The target is the fimbrial protein from Rhizobium.
Target sequence: MGQSYNLNADCTAATMPSIKLVQPPAHGSVEFVSEKILSHYPTGAPQIRCNSRKSPGVSEYYTSNSRYSGKDMYKVRVTYGEGTIKDVTVNINVRKK
Starting binder, the first baseline: DDTVRLLIRLVALPDGGLAILVSEDRLPPDTVVDVTLPIRVDGRELTVTVRLVPGSVDFEPPDGDPAVRFTDLRR

In silico complex, binder last:
Amino acid sequence: MGQSYNLNADCTAATMPSIKLVQPPAHGSVEFVSEKILSHYPTGAPQIRCNSRKSPGVSEYYTSNSRYSGKDMYKVRVTYGEGTIKDVTVNINVRKK
Amino acid sequence: DDTVRLLIRLVALPDGGLAILVSEDRLPPDTVVDVTLPIRVDGRELTVTVRLVPGSVDFEPPDGDPAVRFTDLRR
């Protein structure tokens, strides 16, 4: 799970995976915020009924350095359930017109 | 303020796929941001790019891939 939410079919919170920033951006910062968020389960999932309201979750915010344009990147590690670990690399390209 | 602020949410799906929800929280008016993520869907590795423009979010889901979602996170 990408860490925003993990819900049971009755829309209660299931075991939440953890997210760790393992490579910070060179030209910005990343912040994790606990907040109520709207879920986006696909058609056919039992949790699709949960998509009509906000549930406990974690939001990930990237903020660039002031006046920066160009490439940036960061990496997060998602750990969930039975010890599954996934690394996700986020590449960002800020372009000024 | 001339910073870029993005909201990114990554959701692991039961089938091992990854849903990605990307929106801008703040973009200066002269700025376009491309966000590129390598993801894995159905045992395949895919690269998705989302382009964000001021005042709106341009969503480019790769070929109807259900693992990429763009709604409601733009708030």
Every structure here is modelled and every effect on binding is computed from such models, so read each one as a prediction, not a measurement.

Trial 1. What happens when three binder residues change at once: Val11→Leu, Val35→Met and Pro38→Lys? In the baseline, Val11 on the first strand packs against the target's Tyr5. On the third strand, Val35 only grazes Val90 and Asn91, while Pro38 rests on Thr89.

Result: the trio is predicted to bind about as well as the baseline, which stays unchanged. Leu11 keeps Tyr5 and adds Ser55, and Lys38 gains a backbone-to-backbone hydrogen bond with Thr89. However, the binder shifts on the target, and Arg9 loses its salt bridge with Glu35. Gains and losses may simply offset each other.

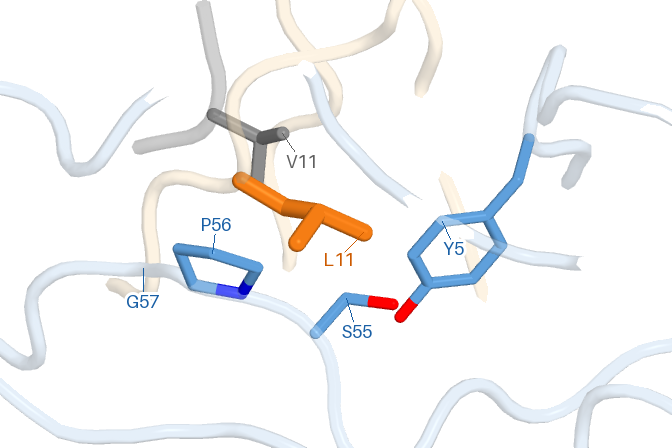
Val11→Leu, with the old side chain in gray, the new one in orange and target residues Tyr5, Ser55, Pro56 and Gly57 in blue; the old binder is laid onto the new pose. Each close-up shows one of several predicted models, with close polar atoms joined by dashes; the description keeps to bonds found in a majority of the models.

Trial 2. Can a polar side chain replace a greasy one beside a histidine? The single substitution is Leu21→Asn, on the binder's second strand, where Leu21 packs against the target's His40.

Result: no real difference is expected in affinity, and the baseline keeps Leu21. Asn21 has only a fleeting contact with His40. Asparagine is smaller and more polar than leucine, which probably explains the lost packing; why that costs nothing overall is not clear from the contacts.

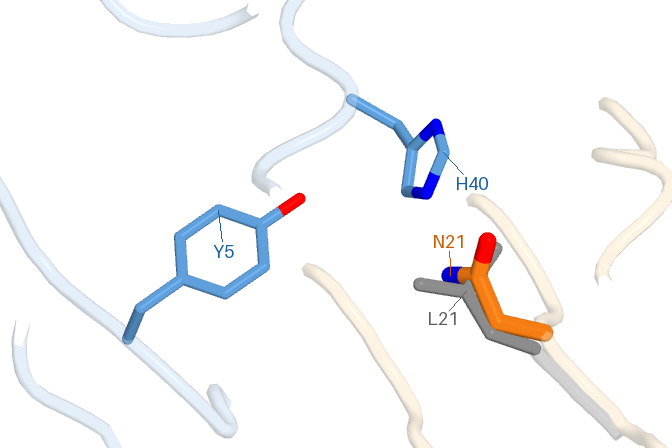
Leu21→Asn beside target residues Tyr5 and His40.

Trial 3. What does a proline do in the middle of a strand that lies along the target? Pro38→Thr tests this alone. Pro38 sits on the third strand and packs on the target's Thr89.

Result: the substitution outperforms the baseline in silico, by a plain margin, and Thr38 is carried forward. It forms a backbone-to-backbone hydrogen bond with Thr89. Proline's ring limits backbone hydrogen bonding, so relieving that limit is a likely reason. It cannot be the whole story, since Lys38 made the same bond in trial 1 without a gain, though in other company. The pose also shifts here, and Arg9 gives up its salt bridge with Glu35.

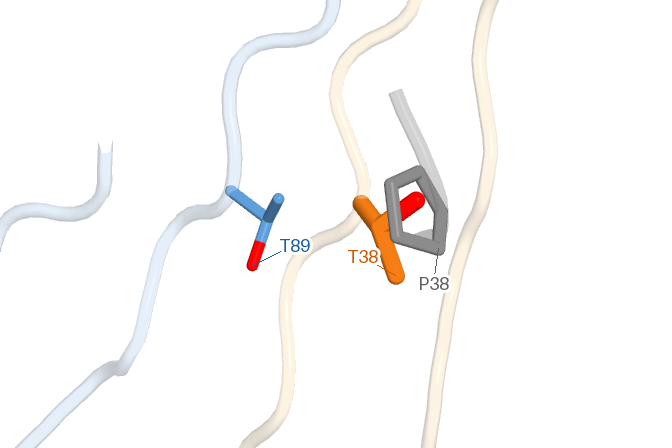
Pro38→Thr beside target residue Thr89.

Trial 4. How does the area around the target's His40 respond to Ala19→Glu, Leu21→Gln and Thr71→Val together? Leu21 packs on His40, while Ala19, also on the second strand, and Thr71, on the last strand, have no steady contact with the target.

Result: this set is predicted to bind better, again plainly, and all three substitutions join the baseline. Glu19 packs on Ser39 and His40 and hydrogen-bonds to His40, including its backbone. The side chain of Gln21 hydrogen-bonds to the backbone of Leu38 and also bonds with His40, against which Val71 now packs. Polar side chains able to hydrogen-bond probably suit this patch, but the trial cannot divide the credit among the three.

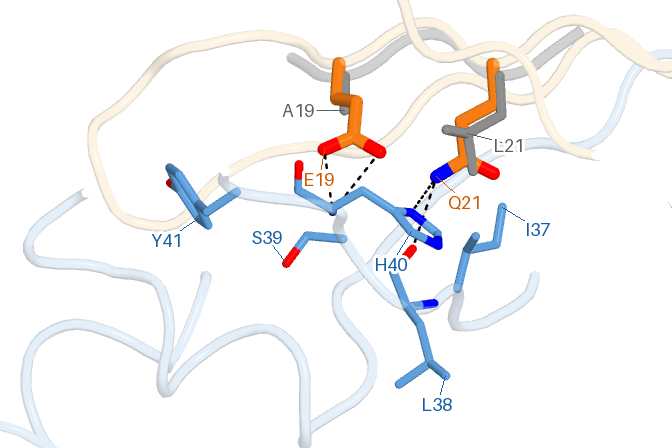
Leu21→Gln and Ala19→Glu, with target residues Ile37, Leu38, Ser39, His40 and Tyr41.

Trial 5. Would larger or more flexible hydrophobic residues fill the interface differently? The substitutions are Leu6→Phe, Leu7→Phe and Leu73→Met. On the first strand, Leu6 packs on the target's Tyr62 and Ile92, and Leu7 on Ser59 and Tyr61. Leu73, near the binder's end, packs on His40.

Result: the variant is expected to have much the same affinity, so the baseline stands. Phe6 and Met73 keep their predecessors' contacts, while Phe7 keeps Tyr61 but drops Ser59. Trading one hydrophobic side chain for another probably preserves most of the packing.

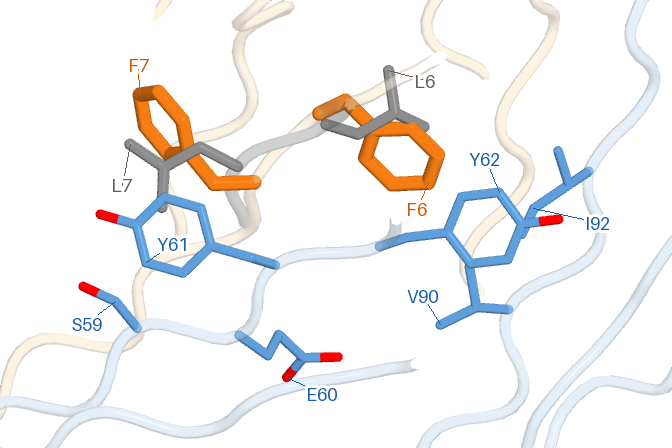
Leu6→Phe and Leu7→Phe near target residues Ser59, Glu60, Tyr61, Tyr62, Val90 and Ile92.

Trial 6. What if two charged residues and a small one all give way to bulkier, uncharged ones: Glu19→Leu, Asp30→Trp and Ala67→Tyr? Glu19 packs on Ser39 and His40 and hydrogen-bonds to His40. Asp30, in a loop, forms a salt bridge with Lys96 and pairs through its backbone with Lys97. Ala67 just brushes Tyr80 and Lys86.

Result: the trio underperforms in silico, and none of it is kept. Leu19 touches only Ser39, Trp30 retains the backbone bond but not the salt bridge, and Tyr67 packs on Lys86. Removing two negative charges beside polar or positively charged target residues is a plausible cause, although the three effects cannot be separated.

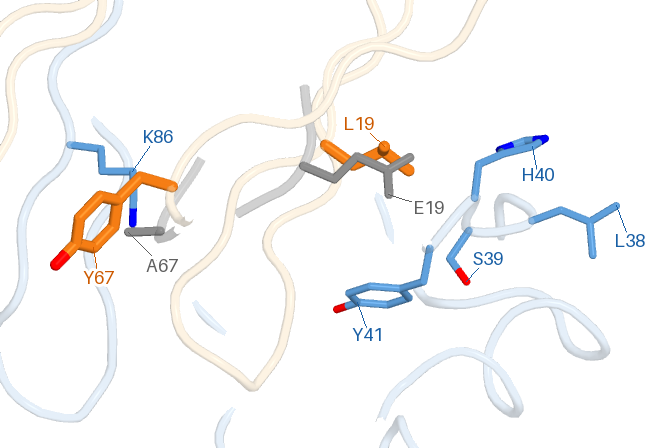
Glu19→Leu and Ala67→Tyr, with target residues Leu38, Ser39, His40, Tyr41 and Lys86.

Trial 7. Does the side chain matter where the backbone makes the contact? Thr36→Glu asks this on the third strand, where Thr36 pairs backbone to backbone with the target's Asn91.

Result: predicted binding is essentially level, and Thr36 remains. Glu36 makes the same backbone bond. The side chain probably contributes little here, as neither version shows a steady side-chain contact.

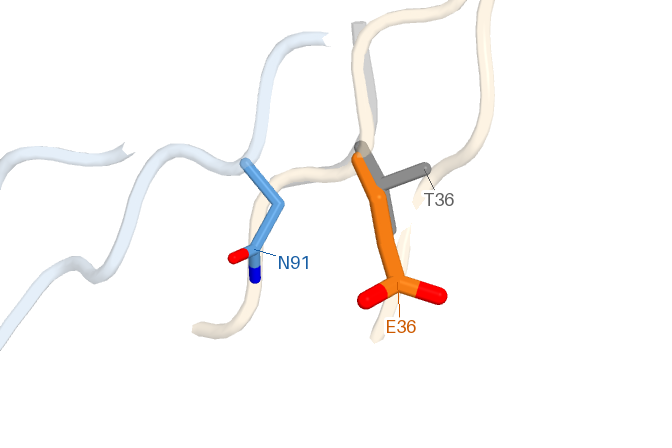
Thr36→Glu beside target residue Asn91.

Trial 8. How do Leu18→Met, Glu19→Pro and Val68→Ile fare as a group? Leu18 packs on the target's Tyr80, Glu19 holds Ser39 and His40 by packing and hydrogen bonds, and Val68, on the last strand, lightly touches Lys86.

Result: the group is predicted to bind worse, and the baseline is untouched. Met18 reaches both Tyr80 and Lys86, yet Pro19 and Ile68 have no steady contact, and nearby Val71 loses His40. Proline cannot replace glutamate's charged, hydrogen-bonding side chain, which may account for part of the drop.

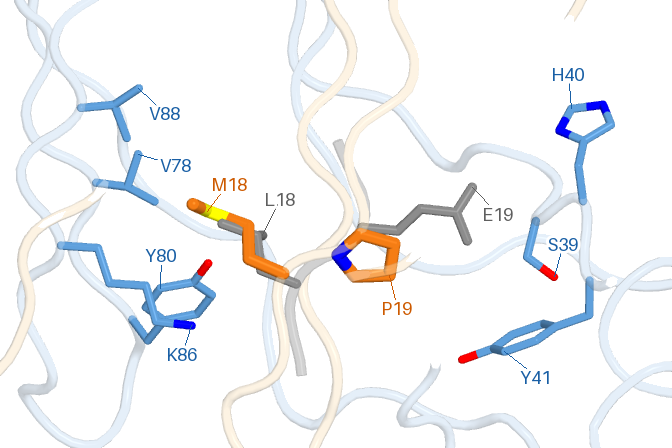
Leu18→Met and Glu19→Pro, with target residues Ser39, His40, Tyr41, Val78, Tyr80, Lys86 and Val88.

Trial 9. What follows from Leu6→Phe, Asp15→Asn and Ala67→Val? Leu6 packs on the target's Tyr62 and Ile92, Asp15 hydrogen-bonds from its loop to Tyr41 and Gln47, and Ala67 barely meets Tyr80 and Lys86.

Result: the variant is expected to match the baseline, which does not change. Phe6 repeats the contacts of Leu6, as in trial 5. Asn15 loses both hydrogen bonds, while Val67 packs on His40 just as Val71 lets go of it. The hydrophobic swap at position 6 is probably neutral; the contacts do not show why losing Asp15's bonds goes unpunished.

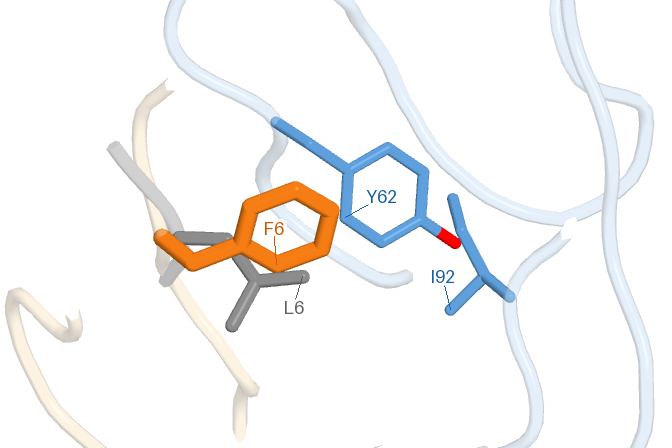
Leu6→Phe beside target residues Tyr62 and Ile92.

Trial 10. Can a slightly longer acid reach the target from a position that makes no steady contact? The substitution is Asp25→Glu, on the second strand.

Result: the computed affinity hardly moves, and Asp25 stays. Glu25 does pack on the target's Tyr61, presumably because its side chain is longer, but this extra contact brings no predicted benefit.

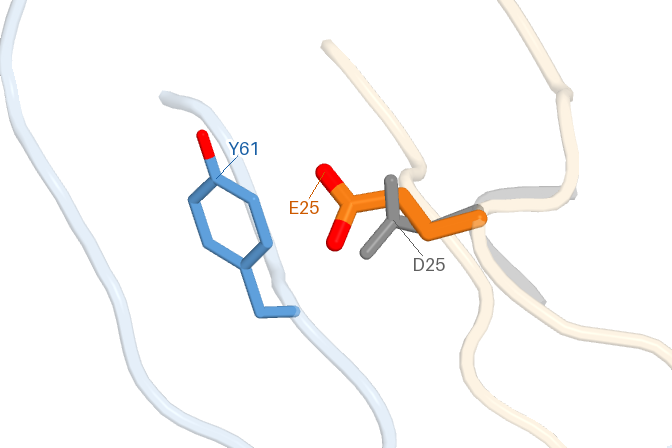
Asp25→Glu beside target residue Tyr61.

Trial 11. Is there room for a larger side chain at the end of the first strand? Ala12→Val tests it. Ala12 packs on the target's Pro17 and pairs through its backbone with Pro56.

Result: Val12 is predicted to bind no better and no worse than Ala12, so the baseline holds. It keeps both contacts and adds packing on Tyr80, probably thanks to its greater size.

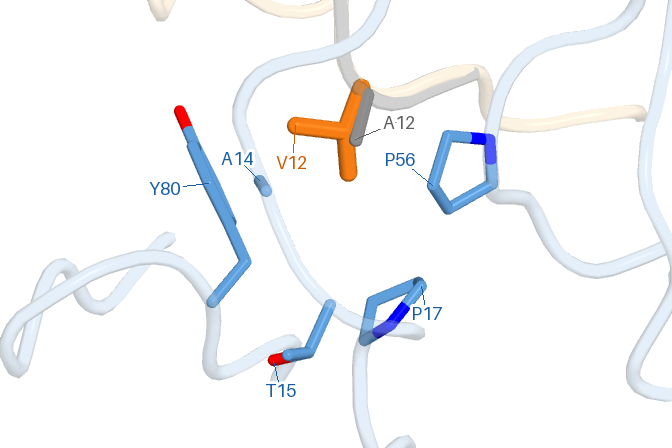
Ala12→Val, with target residues Ala14, Thr15, Pro17, Pro56 and Tyr80.

Trial 12. What about changing size at three places: Ala12→Met, Leu18→Val and Val33→Trp? Ala12 touches Pro17 and pairs with Pro56, Leu18 packs on Tyr80, and Val33, on the third strand, packs on the target's Val94.

Result: affinity is expected to fall by a large amount, and the whole set is dropped. Met12 trades Pro17 for Pro56 and Tyr80, Val18 moves from Tyr80 to Lys86, and Trp33 adds Lys96 to Val94. Meanwhile, Val4 loses its packing on Val94. Tryptophan's bulk may crowd its neighbors, but the trial does not isolate it.

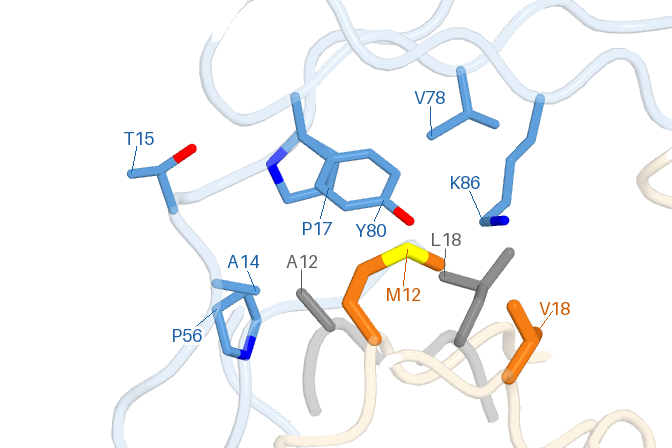
Ala12→Met and Leu18→Val, with target residues Ala14, Thr15, Pro17, Pro56, Val78, Tyr80 and Lys86.

Trial 13. Can the third strand take a positive charge among the target's valines? Leu37→Arg comes with Val4→Ile and Pro29→Ile. Leu37 packs on Val90. Val4 packs on Val94 and hydrogen-bonds through its backbone to Ser64, and Pro29 makes no steady contact.

Result: the variant underperforms in silico by a wide margin, and the baseline goes on without it. On paper the contacts grow: Arg37 forms a salt bridge with Glu60 and packs on Val88 and Val90, and Ile4 adds Tyr62 and Ser64. So the contact list does not explain the fall. One possibility is the cost of placing a charge in hydrophobic surroundings.

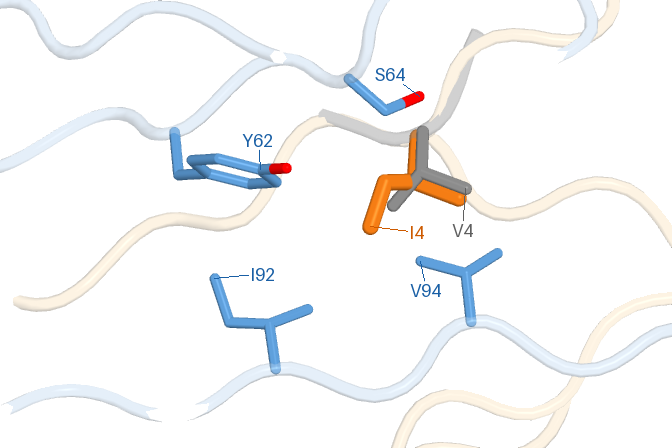
Val4→Ile, with target residues Tyr62, Ser64, Ile92 and Val94.

Trial 14. What do Ala12→Pro, Ile39→Val and Asp72→Ala do together? Ala12 packs on Pro17 and pairs with Pro56, Ile39 packs on the target's Lys86 and Val88, and Asp72 has no steady contact.

Result: the set is predicted to bind better, by a plain margin, and all three substitutions enter the baseline. Pro12 gives up the backbone bond but packs on Pro17 and Tyr80; Val39 holds the same two residues as before, and Ala72 still touches nothing. Elsewhere, Arg9 gains a salt bridge with Glu35 and a hydrogen bond to Ser59. That pairing of opposite charges may help, but no single substitution can claim the gain.

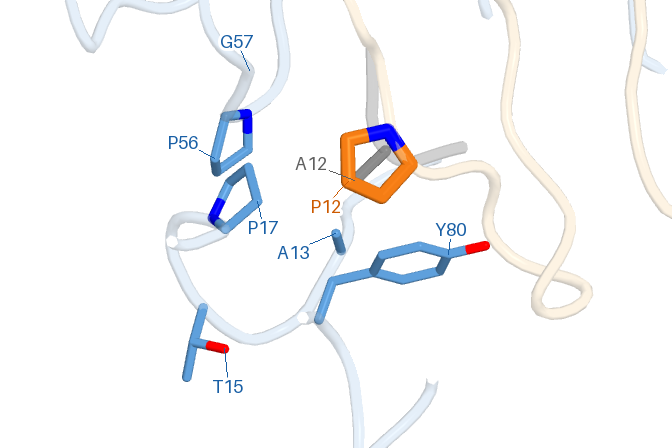
Ala12→Pro, with target residues Ala13, Thr15, Pro17, Pro56, Gly57 and Tyr80.

Trial 15. Does the hydroxyl group of Thr3 matter? Thr3→Val removes it. Thr3 lies in the loop before the first strand and packs on the target's Thr63 and Ser66.

Result: binding is predicted to stay level, and Thr3 is retained. Val3 packs on the same two residues, probably because the two side chains are so close in size. Neighboring Asp2 swaps its contacts with Ser66 for a salt bridge with Lys96.

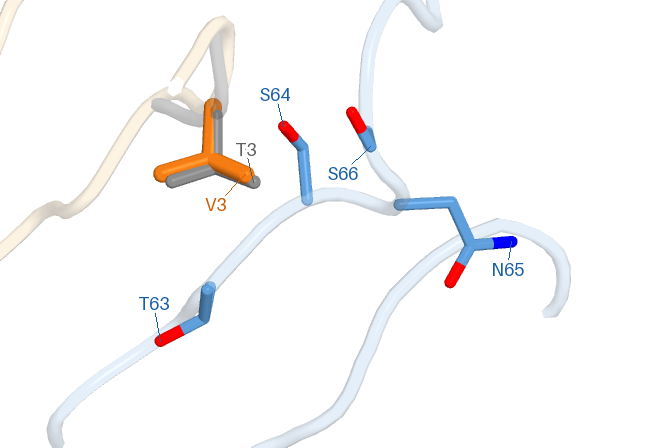
Thr3→Val, with target residues Thr63, Ser64, Asn65 and Ser66.

Trial 16. Does Thr3→Val behave differently alongside Glu24→Ala and Asp25→Glu? Thr3 packs on Thr63 and Ser66, Glu24 has no steady contact, and Asp25 scarcely meets the target's Tyr61.

Result: the combination performs on a par with the baseline in silico, so nothing is carried forward. Val3 again keeps both contacts, Ala24 makes none, and Glu25 packs on Tyr61 as it did in trial 10. These positions probably tolerate modest changes in size and polarity.

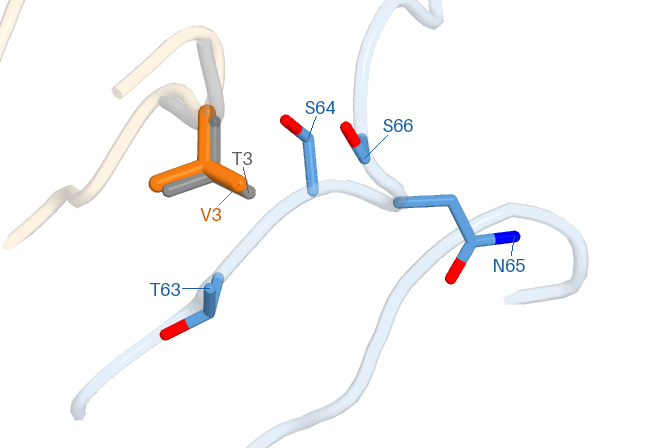
Thr3→Val, made here with two other substitutions, near target residues Thr63, Ser64, Asn65 and Ser66.

Trial 17. How much rests on the charge of Arg9? Arg9→Asn is tried with Thr3→His and Val41→Pro. Arg9, on the first strand, forms a salt bridge with the target's Glu35, packs on Ile37 and Ser59, and hydrogen-bonds to Ser59. Thr3 packs on Thr63 and Ser66, and Val41 on Lys86.

Result: the trio is expected to reduce affinity, and the baseline keeps its residues. Asn9 holds on to Ile37 and Ser59 but loses the salt bridge, since asparagine carries no charge. His3 no longer packs on Ser66, and Pro41 hardly reaches Lys86. The lost charge pair is a likely contributor, not a proven one.

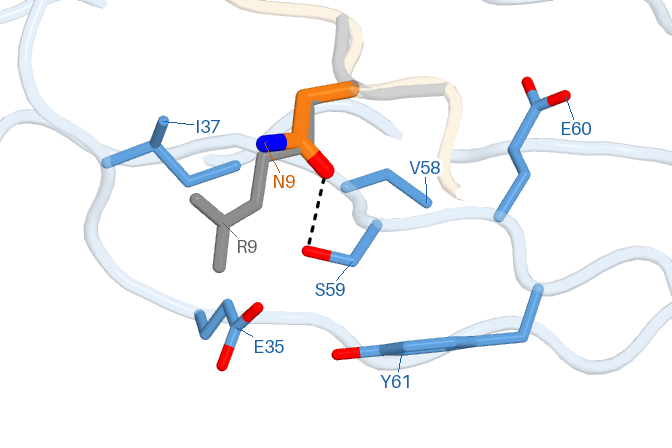
Arg9→Asn, with target residues Glu35, Ile37, Val58, Ser59, Glu60 and Tyr61.

Trial 18. Could an aromatic ring serve at position 9 instead? Arg9→Phe is joined by Val33→Tyr and Arg51→Thr. Arg9 has its salt bridge with Glu35 and its contacts with Ile37 and Ser59, Val33 packs on Val94, and Arg51 sits near the target's Arg95, a like charge.

Result: the variant is predicted to bind far worse, and the baseline stands. The pose shifts, and Phe9 packs on Gly2 and Gln3 instead. Tyr33 touches Val94 and Lys96, while Thr51 relieves the like-charge pair without rescuing the design. Phenylalanine cannot form a salt bridge with Glu35, which probably hurts, though the effects remain entangled.

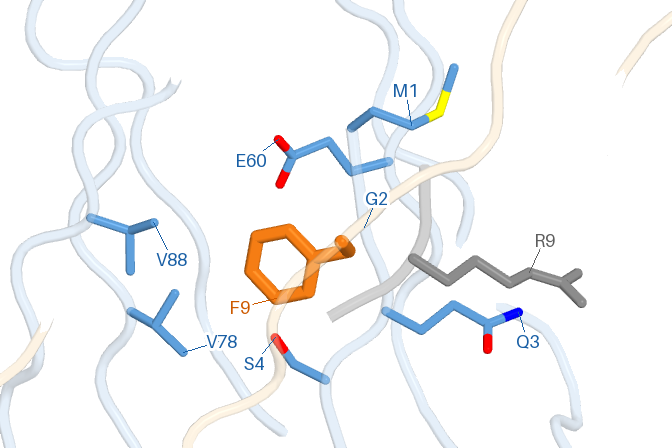
Arg9→Phe, with target residues Met1, Gly2, Gln3, Ser4, Glu60, Val78 and Val88; the old binder is laid onto the new pose.

The best design overall is the one from trial 14. It carries Ala12→Pro, Ala19→Glu, Leu21→Gln, Pro38→Thr, Ile39→Val, Thr71→Val and Asp72→Ala, and it is predicted to bind far better than the starting binder.
Final sequence: DDTVRLLIRLVPLPDGGLEIQVSEDRLPPDTVVDVTLTVRVDGRELTVTVRLVPGSVDFEPPDGDPAVRFVALRR

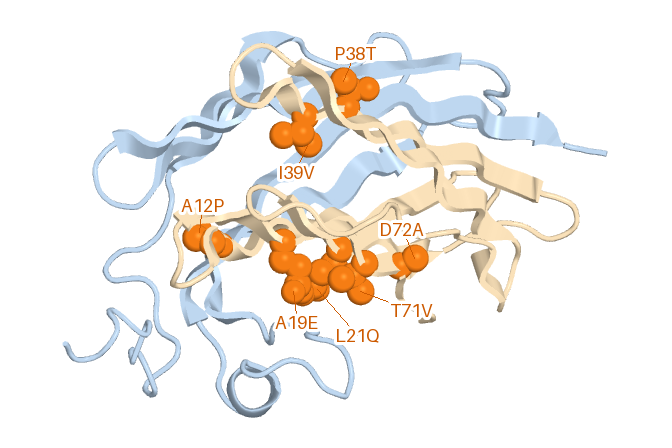
The whole final complex, with the target in pale blue, the binder in pale orange and the side chains that differ from the start as orange spheres.

What does this target want from a binder? The predictions favor two strands that pair with it along their backbones: the first, through Val4, Leu6, Ile8 and Leu10, and the third, through Val32, Asp34, Thr36, Thr38 and Arg40. At position 38, threonine is favored over proline, the clearest lesson because that substitution was tested alone.

Around the target's His40, the predictions favor polar side chains that can hydrogen-bond, Glu19 and Gln21, with the hydrophobic Val71 and Leu73 alongside. Both replacements of Glu19 came in groups that fared worse. At position 9, a positive charge facing Glu35 looks valuable, since the groups with Asn or Phe there also lost ground. Position 6 needs a hydrophobic residue, and Leu and Phe seem equally suitable. Position 12 accepts Ala or Val alike, and Pro belongs to a successful group.

The predictions advise against Trp or Tyr at position 33 and Arg at position 37, where small or medium hydrophobic residues sit against the target's valines. Each of those warnings comes from a group of substitutions, so each is a strong hint and not a settled rule.